# An antibody Fv against a tail assembly chaperone

The starting design is an antibody Fv that sits against a largely helical surface of its target, a tail assembly chaperone. All structures and binding effects described here are predicted by computation, not measured.

Target sequence: MTTTPRKRVPATAPKPQDHKAKKSAEARQAEADGFVTIEQCGVTLQIPVGGKVPLKAYMAFKNGDEIAGTELLLGPEQWASFLEKDPTVDDFAAIGEKLEELVGN

Starting design: VH: QITLKESGPTLVKPTQTLTLTCTFSGFSLIISAMLASWIRQPPGKALEWLASIRRSRGSHNNPSLKSRLTVTKDTSKNQVVLTMTNMDPVDTATYYCARLGFIILDGLFLDVWGQGTLVTVSS VL: DIQMTQSPSSLSTSVGDRVTITCRASQGISSYLAWYQQKPGKAPKLLIYAASSLQSGVASRFSGSGSGTDFTFTISSLQPEDVATYFCQQYYDYPWTFGQGTKLEIK

Folding the sequences together gives this model.
Amino acid sequence: MTTTPRKRVPATAPKPQDHKAKKSAEARQAEADGFVTIEQCGVTLQIPVGGKVPLKAYMAFKNGDEIAGTELLLGPEQWASFLEKDPTVDDFAAIGEKLEELVGN
Amino acid sequence: QITLKESGPTLVKPTQTLTLTCTFSGFSLIISAMLASWIRQPPGKALEWLASIRRSRGSHNNPSLKSRLTVTKDTSKNQVVLTMTNMDPVDTATYYCARLGFIILDGLFLDVWGQGTLVTVSS
Amino acid sequence: DIQMTQSPSSLSTSVGDRVTITCRASQGISSYLAWYQQKPGKAPKLLIYAASSLQSGVASRFSGSGSGTDFTFTISSLQPEDVATYFCQQYYDYPWTFGQGTKLEIK
């Protein structure tokens, strides 16, 4: 009596995408949607991307004012919600790190 | 005006450890997500990227030098520090720090560079 | 590692001329490419990022184009202050790598 061999996983099975390829696909989807979403300090933040980025936010970032730029990106309601959580400077910087992972290179 | 300045020894002996400090002026690292990169340029040769450091997600080091490189930060002092072990004459180069920034529309880039410091490795 | 190859290695031309420098990546890098200007004894200065985006405060005579593997840097009308070495750099994947440079001189 011979038994049927167990079929192995095909060699062409999807591989985990490297961070560059995955990020590029996610960046294209975010640009199509106009917004990305991140969570920080238990607050869900919608952040405009691409052409939806407020010009004043862009100008603030170009001038090195990350606080003003982030406040302008979030808008007054989301900014107030974030501040109500008494975030640390590390919590604030995490917004930037998460945003770079979603829409950066 | 934003400036970066590299400081540390300009002459080291082979096998010694090099420590360079990058100090930011006109821009505060206290709240920054992305901090700095280190780049070197041997005399008459191309630029070589050494490492980039982020606030909380660690650093990326050039694999060819990975075990020799340590990059740390002190954001309260507006500083990023490079440590490079087991120096050799081939490591003689001008060492630069540069601001590593991410701007949602502009991507991740090295927009402000320090003046550089020449480090000579010889007996 | 992604190798960046620049052409030409050096270039001598006249004020007012159009200058073109090319950079080729050994594999696709999308548009994750920067161009730098470096004058003797000075640090590099960022001119172009994302292959074609002009850095703030940089003169409009500088431009860049390309995607994938083939990239071009252009000075539309060479000025005396443009004498420098120009480098391309990819930031698509680690390690980040630079071209060997193009030395630009005026006749």

Binder residues carry the prefix H: for the heavy chain or L: for the light chain, and target residues have none. Numbering is sequential along each chain.

CDR-H3 lays a hydrophobic stretch, H:Phe102 to H:Leu105, across a patch that includes Val53, Tyr58, Phe61 and Leu99. CDR-H1 and CDR-H2 follow an acidic helix bearing Asp90, Glu97, Glu100 and Glu101. The light chain reaches Lys20 and the C-terminal Asn105. Each step makes a change to the parent, the best design so far.

## 1. H:Arg57Asn

The H:Arg57Asn variant is predicted to engage the target about as strongly as the parent, which is retained. In CDR-H2, arginine lies against Glu97 and forms a salt bridge with Glu101, whereas the shorter, neutral asparagine only grazes them. The bridge appears to contribute little.

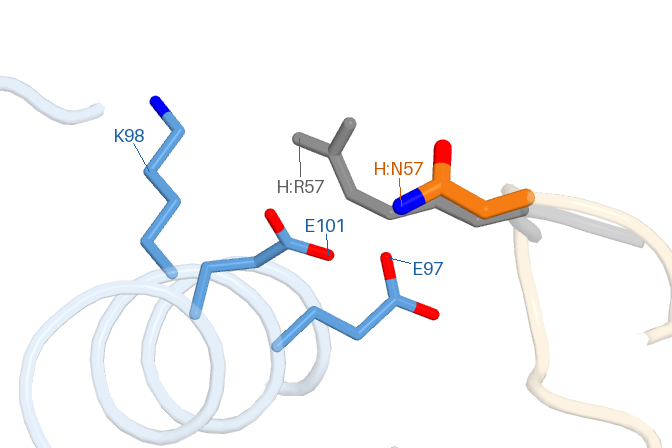
H:Arg57Asn beside Glu97, Lys98 and Glu101, with the old side chain in gray, the new one in orange and target residues in blue. Throughout, dashed lines are the polar contacts of just the one model drawn; the description keeps to bonds found in a majority of the models.

## 2. H:Leu105Phe

With H:Leu105Phe in place, modelled binding is worse than the parent's, and the change is dropped. This CDR-H3 leucine fits against Gly50, Val53 and Tyr58. Phenylalanine loses Val53, the binder shifts, and the salt bridge from H:Asp106 to Lys62 breaks, although H:Arg54 gains one with Glu100. The rigid ring probably fits less well than the smaller, branched chain.

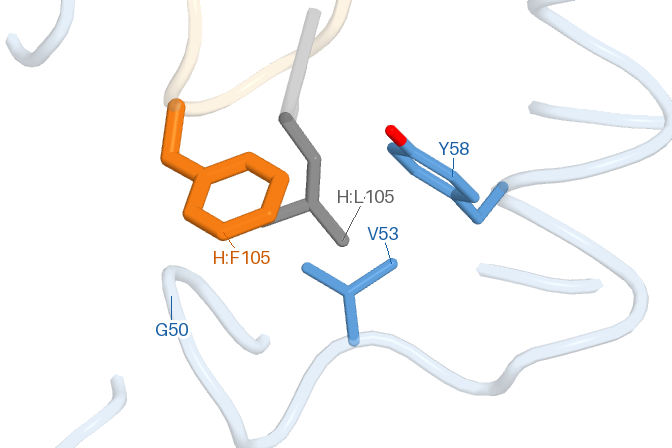
H:Leu105Phe with Gly50, Val53 and Tyr58.

## 3. H:Leu108Phe

Predicted affinity following H:Leu108Phe turns out lower, so leucine stays. This CDR-H3 position trades contact with Asn105 for Glu100. The binder moves, gaining polar contacts with Glu66 and Glu100 but again breaking the bridge between H:Asp106 and Lys62. The added bulk seems to be accommodated at the expense of neighbouring contacts.

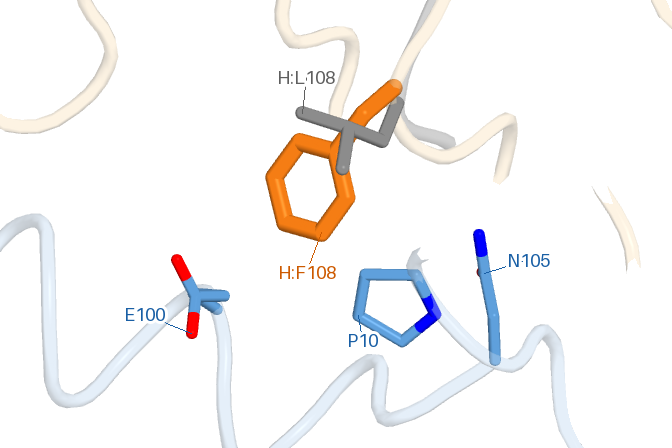
H:Leu108Phe with Pro10, Glu100 and Asn105.

## 4. H:Ala33His

In computed binding, H:Ala33His is a step backward from the parent and is not kept. The CDR-H1 alanine rests on the helix at Gly96 and Glu97. Histidine also reaches Ala93 and hydrogen-bonds to Glu66, but the binder is displaced and H:Phe102 leaves Leu99 and Gly104. A small residue here likely permits a close approach that is worth more than the added contacts.

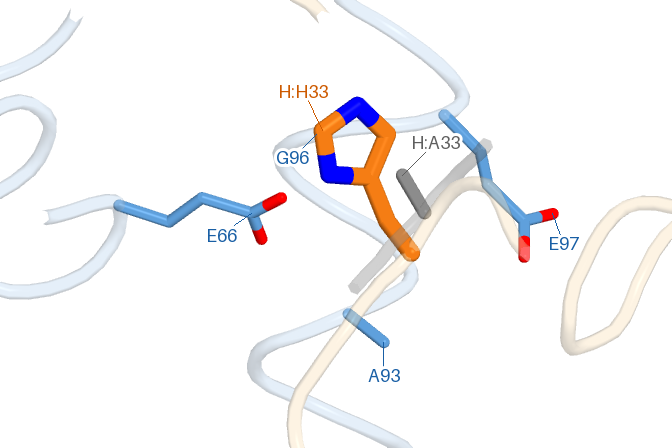
H:Ala33His among Glu66, Ala93, Gly96 and Glu97.

## 5. H:Ile103Met

Carrying H:Ile103Met, the binder is impaired in predicted binding, and the parent stands. Either side chain meets Tyr58, Phe61 and Lys62 from CDR-H3. With methionine, however, the pose changes, H:Asp106 loses its bridge to Lys62, and L:Tyr92 loses its backbone hydrogen bond with Lys20. The stiffer, branched isoleucine may hold the loop in place better.

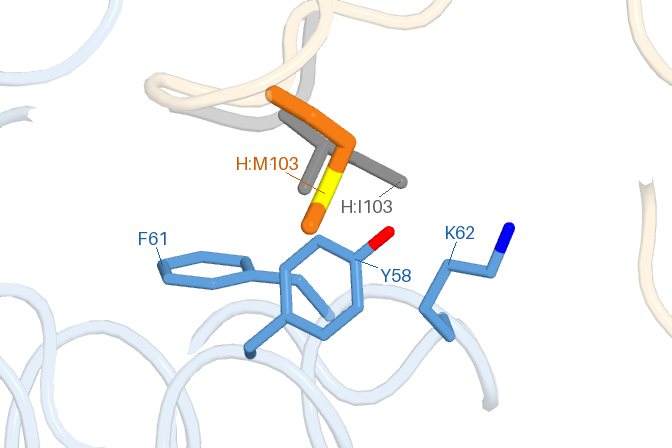
H:Ile103Met against Tyr58, Phe61 and Lys62.

## 6. H:Phe102Asn

H:Phe102Asn is expected to make the binder inferior to the parent and is set aside. In CDR-H3, phenylalanine covers Leu99, Glu100, Val103 and Gly104. Asparagine gives these up for contact with Phe61 and a hydrogen bond to Glu66 as the binder resettles. The polar bond apparently cannot repay the loss of buried hydrophobic surface.

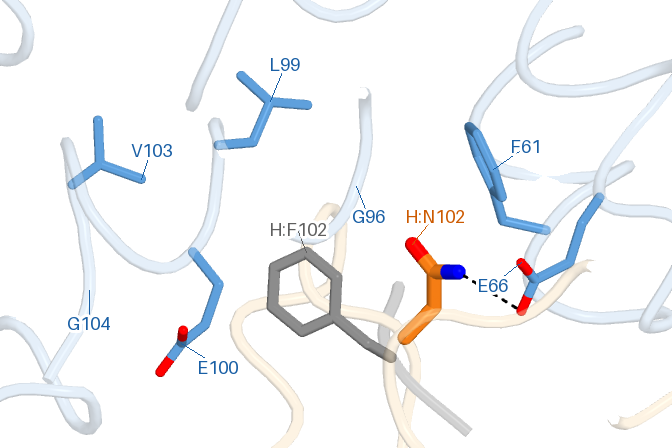
H:Phe102Asn with Phe61, Glu66, Leu99, Glu100 and Val103.

## 7. H:Phe102His

The H:Phe102His variant engages the target less strongly than the parent in the prediction, so phenylalanine remains. Like asparagine, histidine leaves the surface around Leu99, touches Phe61 and bonds to Glu66 in an altered pose. H:Ile103 also loses Tyr58. An aromatic ring alone seems insufficient, which points to the nonpolar character of phenylalanine.

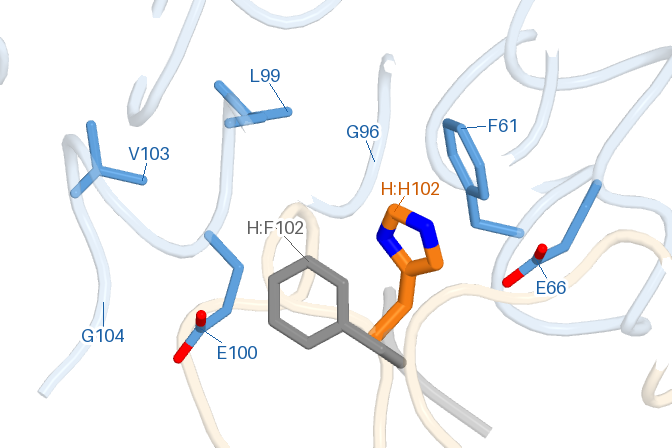
H:Phe102His with Phe61, Glu66, Leu99, Glu100 and Val103.

## 8. L:Tyr94Arg

With L:Tyr94Arg in place, the target is predicted to be engaged better, and this variant becomes the parent. The CDR-L3 tyrosine has no lasting contact with the target, and arginine only brushes Asn105, so direct contacts explain little. A positive charge may be favourable near the target's C-terminus and the acidic helix leading to it.

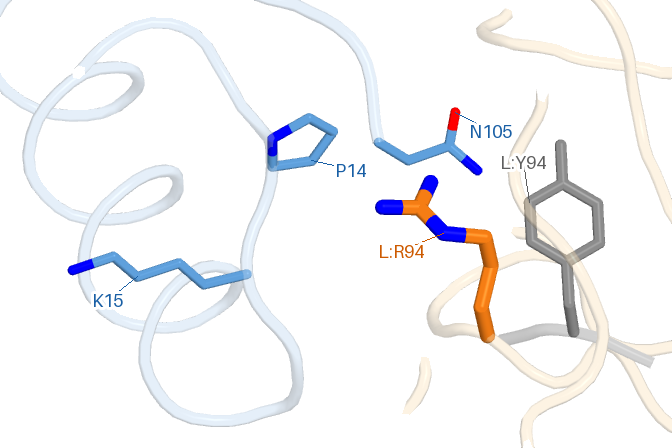
L:Tyr94Arg with Pro14, Lys15 and Asn105.

## 9. H:Ser56Arg

Computed affinity following H:Ser56Arg is lower, and serine is kept. This CDR-H2 serine holds Glu97 through both backbone and side-chain hydrogen bonds. Arginine keeps the backbone bond and lies along Ala94 and Glu97, but the hydroxyl's bond is gone. Even beside an acidic helix, a well-placed small donor appears more useful than added positive charge.

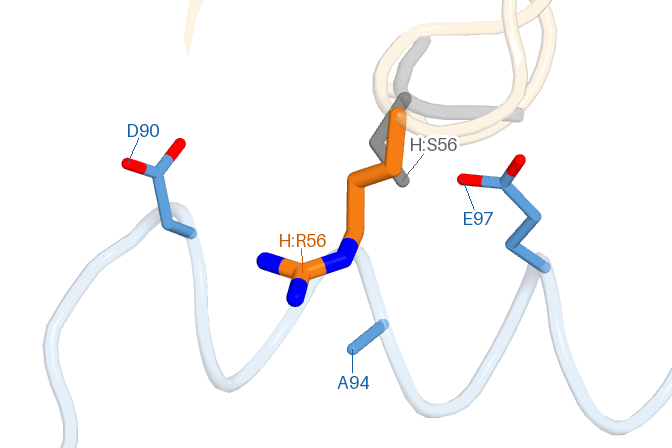
H:Ser56Arg beside Asp90, Ala94 and Glu97.

## 10. H:Ser32Thr

In predicted binding, H:Ser32Thr is a large step backward and is discarded. Both residues make only glancing contact with Glu66 and Ala93 from CDR-H1. Elsewhere, H:Ile31 loses Phe92, H:Phe102 loses Gly104 and L:Tyr92 loses Lys20. The added methyl group may disturb the loop's shape, although the position's own contacts do not explain so large an effect.

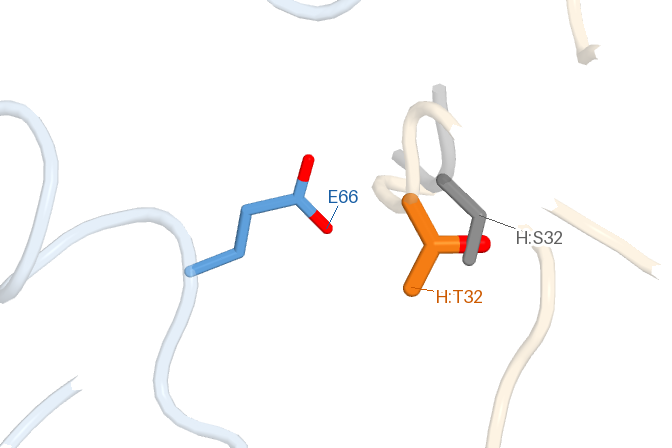
H:Ser32Thr near Glu66.

## 11. L:Asp93Ser

Carrying L:Asp93Ser, the binder is severely impaired in modelled binding, so aspartate stays. Its faint contact with Lys20 from CDR-L3 disappears with serine. The binder shifts, and although L:Arg94 bonds to the backbone of Asn105, H:Arg54 and H:Arg57 lose contacts on the acidic helix. The negative charge may help orient the Fv, but the local contact alone hardly accounts for the loss.

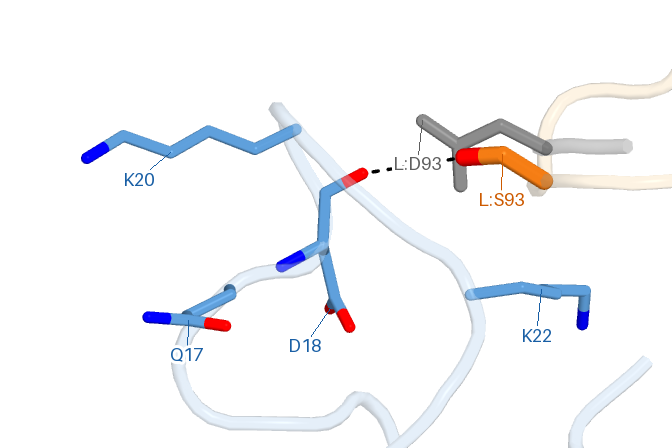
L:Asp93Ser with Gln17, Asp18, Lys20 and Lys22.

## 12. H:Ile104Met

H:Ile104Met leaves expected binding about on par with that of the parent, which is retained. From CDR-H3, both side chains reach Val49, Val53 and Leu73, and methionine exchanges Leu99 for Val103 as the pose adjusts. This hydrophobic site seems more tolerant of side-chain shape than the one occupied by H:Ile103.

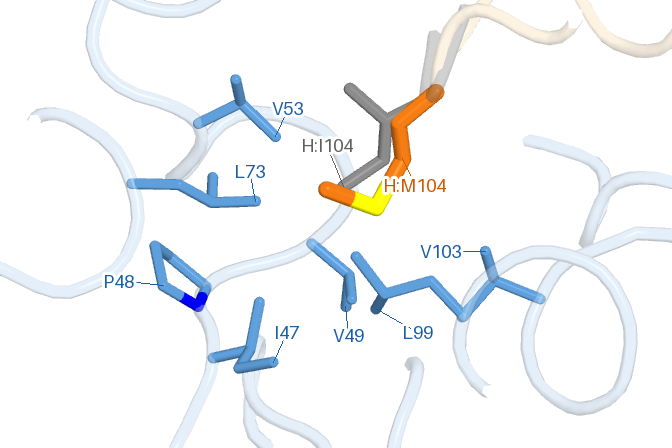
H:Ile104Met among Val49, Val53, Leu73, Leu99 and Val103.

## 13. H:Gly101Lys

The H:Gly101Lys variant is predicted to engage the target more strongly and becomes the parent, with L:Tyr94Arg still in place. Where glycine makes no stable contact, lysine gives CDR-H3 a hydrogen bond to the backbone of Lys62. H:Ile30 also meets Val89, while H:Arg54 and H:Arg57 give up contacts with Glu101. The new bond plausibly secures the edge of the hydrophobic patch.

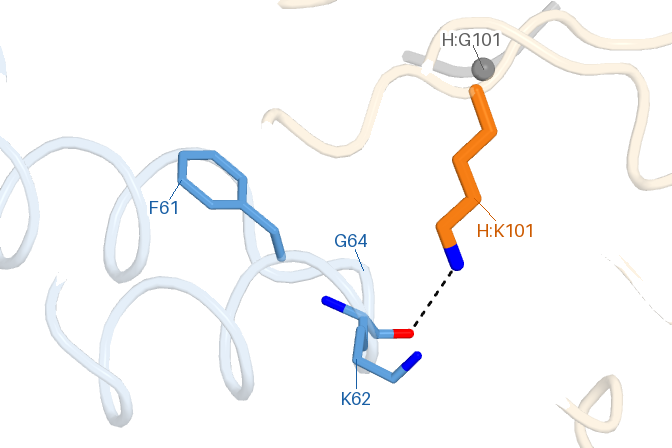
H:Gly101Lys beside Phe61, Lys62 and Gly64.

## 14. L:Tyr92Asn

With L:Tyr92Asn in place, modelled binding is about as good as the parent's, and the change is not adopted. The CDR-L3 tyrosine skims Asn105, and asparagine skims both Lys20 and Asn105 in a shifted pose. The ring appears to add little at this margin of the interface.

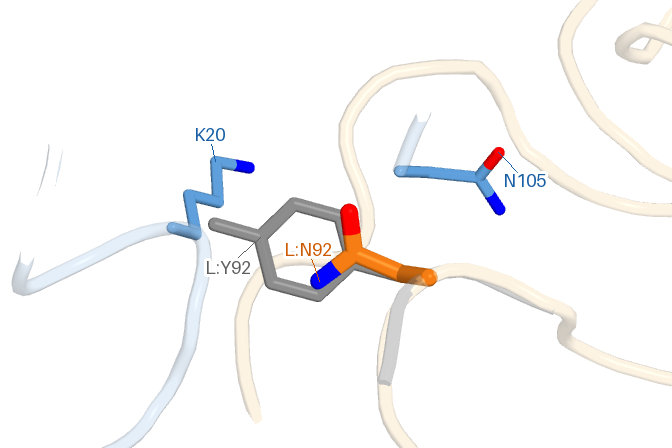
L:Tyr92Asn near Lys20 and Asn105, with the old binder laid onto the new pose.

## 15. L:Tyr91His

Predicted affinity following L:Tyr91His is essentially unchanged, and the parent stands. This CDR-L3 position loses its backbone hydrogen bond with Asn105, leaving only slight contact. At Lys62, a bond from L:Ser53 appears while that from H:Lys101 disappears. The gains and losses may roughly cancel.

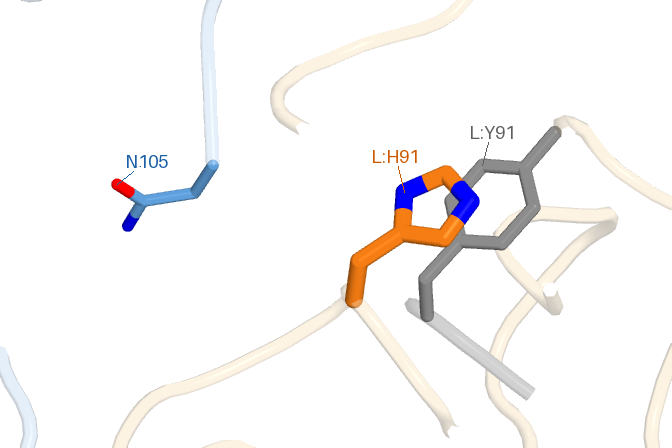
L:Tyr91His beside Asn105.

## 16. L:Arg94Lys

In computed binding, L:Arg94Lys is neither a clear gain nor a loss, so arginine remains. In the current parent it hydrogen-bonds to the backbone of Asn105, whereas lysine finds no persistent partner and the binder moves. Because lysine matches arginine, which outperforms tyrosine, positive charge probably matters more here than that particular bond.

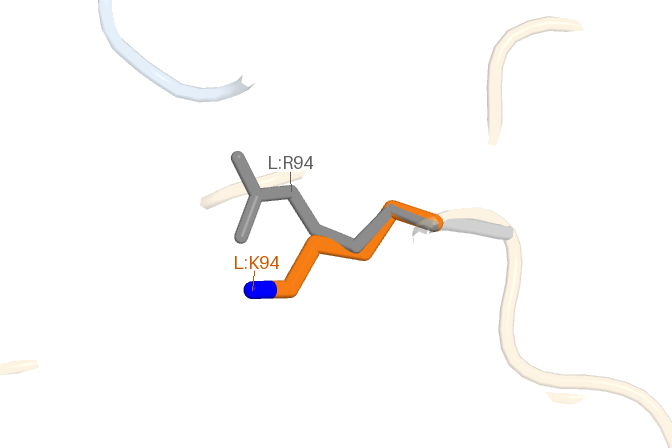
L:Arg94Lys, with the old binder laid onto the new pose and no target residue close enough to be drawn.

## 17. H:Met34Ser

Carrying H:Met34Ser, the binder is improved in predicted binding and becomes the parent. The CDR-H1 methionine lies against Glu97 and Glu100, whereas serine hydrogen-bonds to Glu100. As the binder resettles, H:Phe102 trades Gly104 for Val103, and H:Ile104 gains Tyr58 and Phe61. A small hydroxyl likely suits the acidic surface and may let CDR-H3 seat more closely.

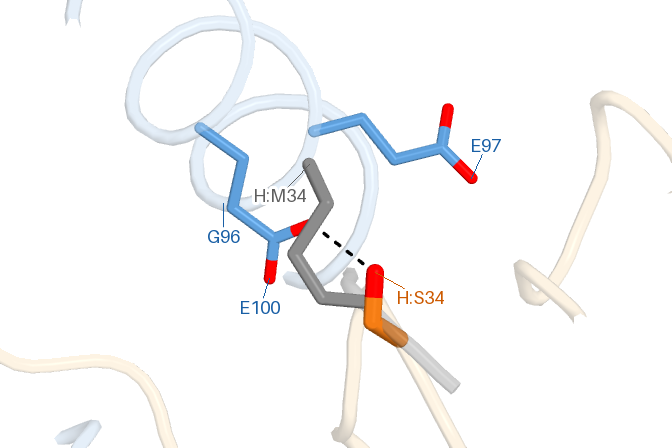
H:Met34Ser beside Gly96, Glu97 and Glu100.

## 18. H:Phe102Arg

H:Phe102Arg is expected to make the binder far inferior to the parent and is rejected. Arginine abandons Leu99, Glu100 and Val103 and rests only on Gly96. The pose shifts, pulling H:Ala33 off Gly96 and Glu97 and breaking the bond from H:Ser34 to Glu100. As with asparagine and histidine, a polar side chain seems unable to replace the hydrophobic ring, despite the nearby acids.

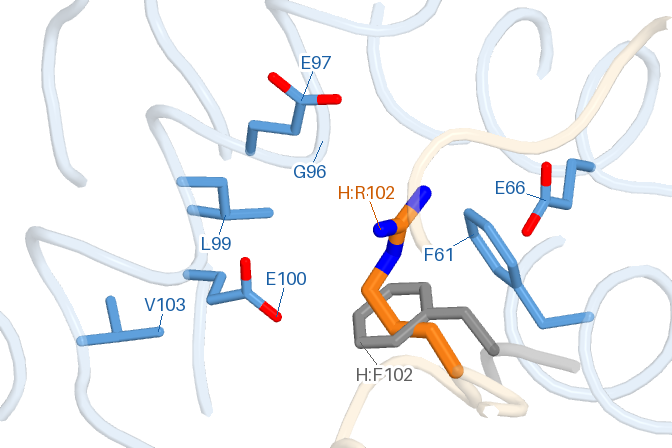
H:Phe102Arg with Gly96, Glu97, Leu99, Glu100 and Val103.

## The resulting design

The best design carries L:Tyr94Arg, H:Gly101Lys and H:Met34Ser, and its predicted binding is far better than that of the starting design.

Final design: VH: QITLKESGPTLVKPTQTLTLTCTFSGFSLIISASLASWIRQPPGKALEWLASIRRSRGSHNNPSLKSRLTVTKDTSKNQVVLTMTNMDPVDTATYYCARLKFIILDGLFLDVWGQGTLVTVSS VL: DIQMTQSPSSLSTSVGDRVTITCRASQGISSYLAWYQQKPGKAPKLLIYAASSLQSGVASRFSGSGSGTDFTFTISSLQPEDVATYFCQQYYDRPWTFGQGTKLEIK

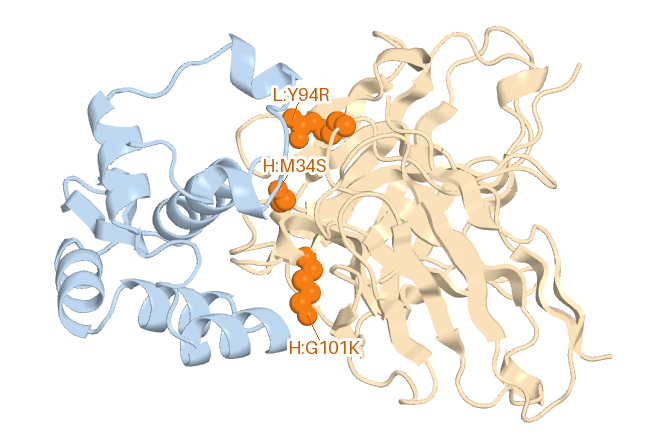
The whole final complex, with the target in pale blue, the binder in pale orange and the side chains that differ from the start as orange spheres.

## What the target wants from a binder

The predictions favour a hydrophobic CDR-H3 of well-matched shape: H:Phe102 on Leu99 and Val103, H:Ile103 on Tyr58 and Phe61, and H:Leu105 on Val53 and Tyr58. Methionine is tolerated in place of H:Ile104, but not of H:Ile103. Polar or charged replacements for H:Phe102 are disfavoured, as is phenylalanine in place of H:Leu105 or H:Leu108.

Along the acidic helix, they favour small residues. H:Ser34 and H:Ser56 donate hydrogen bonds to Glu100 and Glu97, and enlarging H:Ser32 or H:Ala33 lowers predicted binding. H:Ile31 on Val89 and Phe92, and H:Arg55 paired with Asp90, also carry this side of the interface, although neither is varied.

Positive charge is favoured at particular edges, with H:Lys101 near the backbone of Lys62 and L:Arg94, or a lysine there, near the C-terminus. It is no general remedy, since arginine in place of H:Ser56 and removal of the charge on L:Asp93 both weaken modelled binding. H:Arg57, L:Tyr91 and L:Tyr92 tolerate the changes tried, but sparse contact does not make a position free to vary: H:Ser32 and L:Asp93 scarcely meet the target, yet the predictions strongly favour keeping them.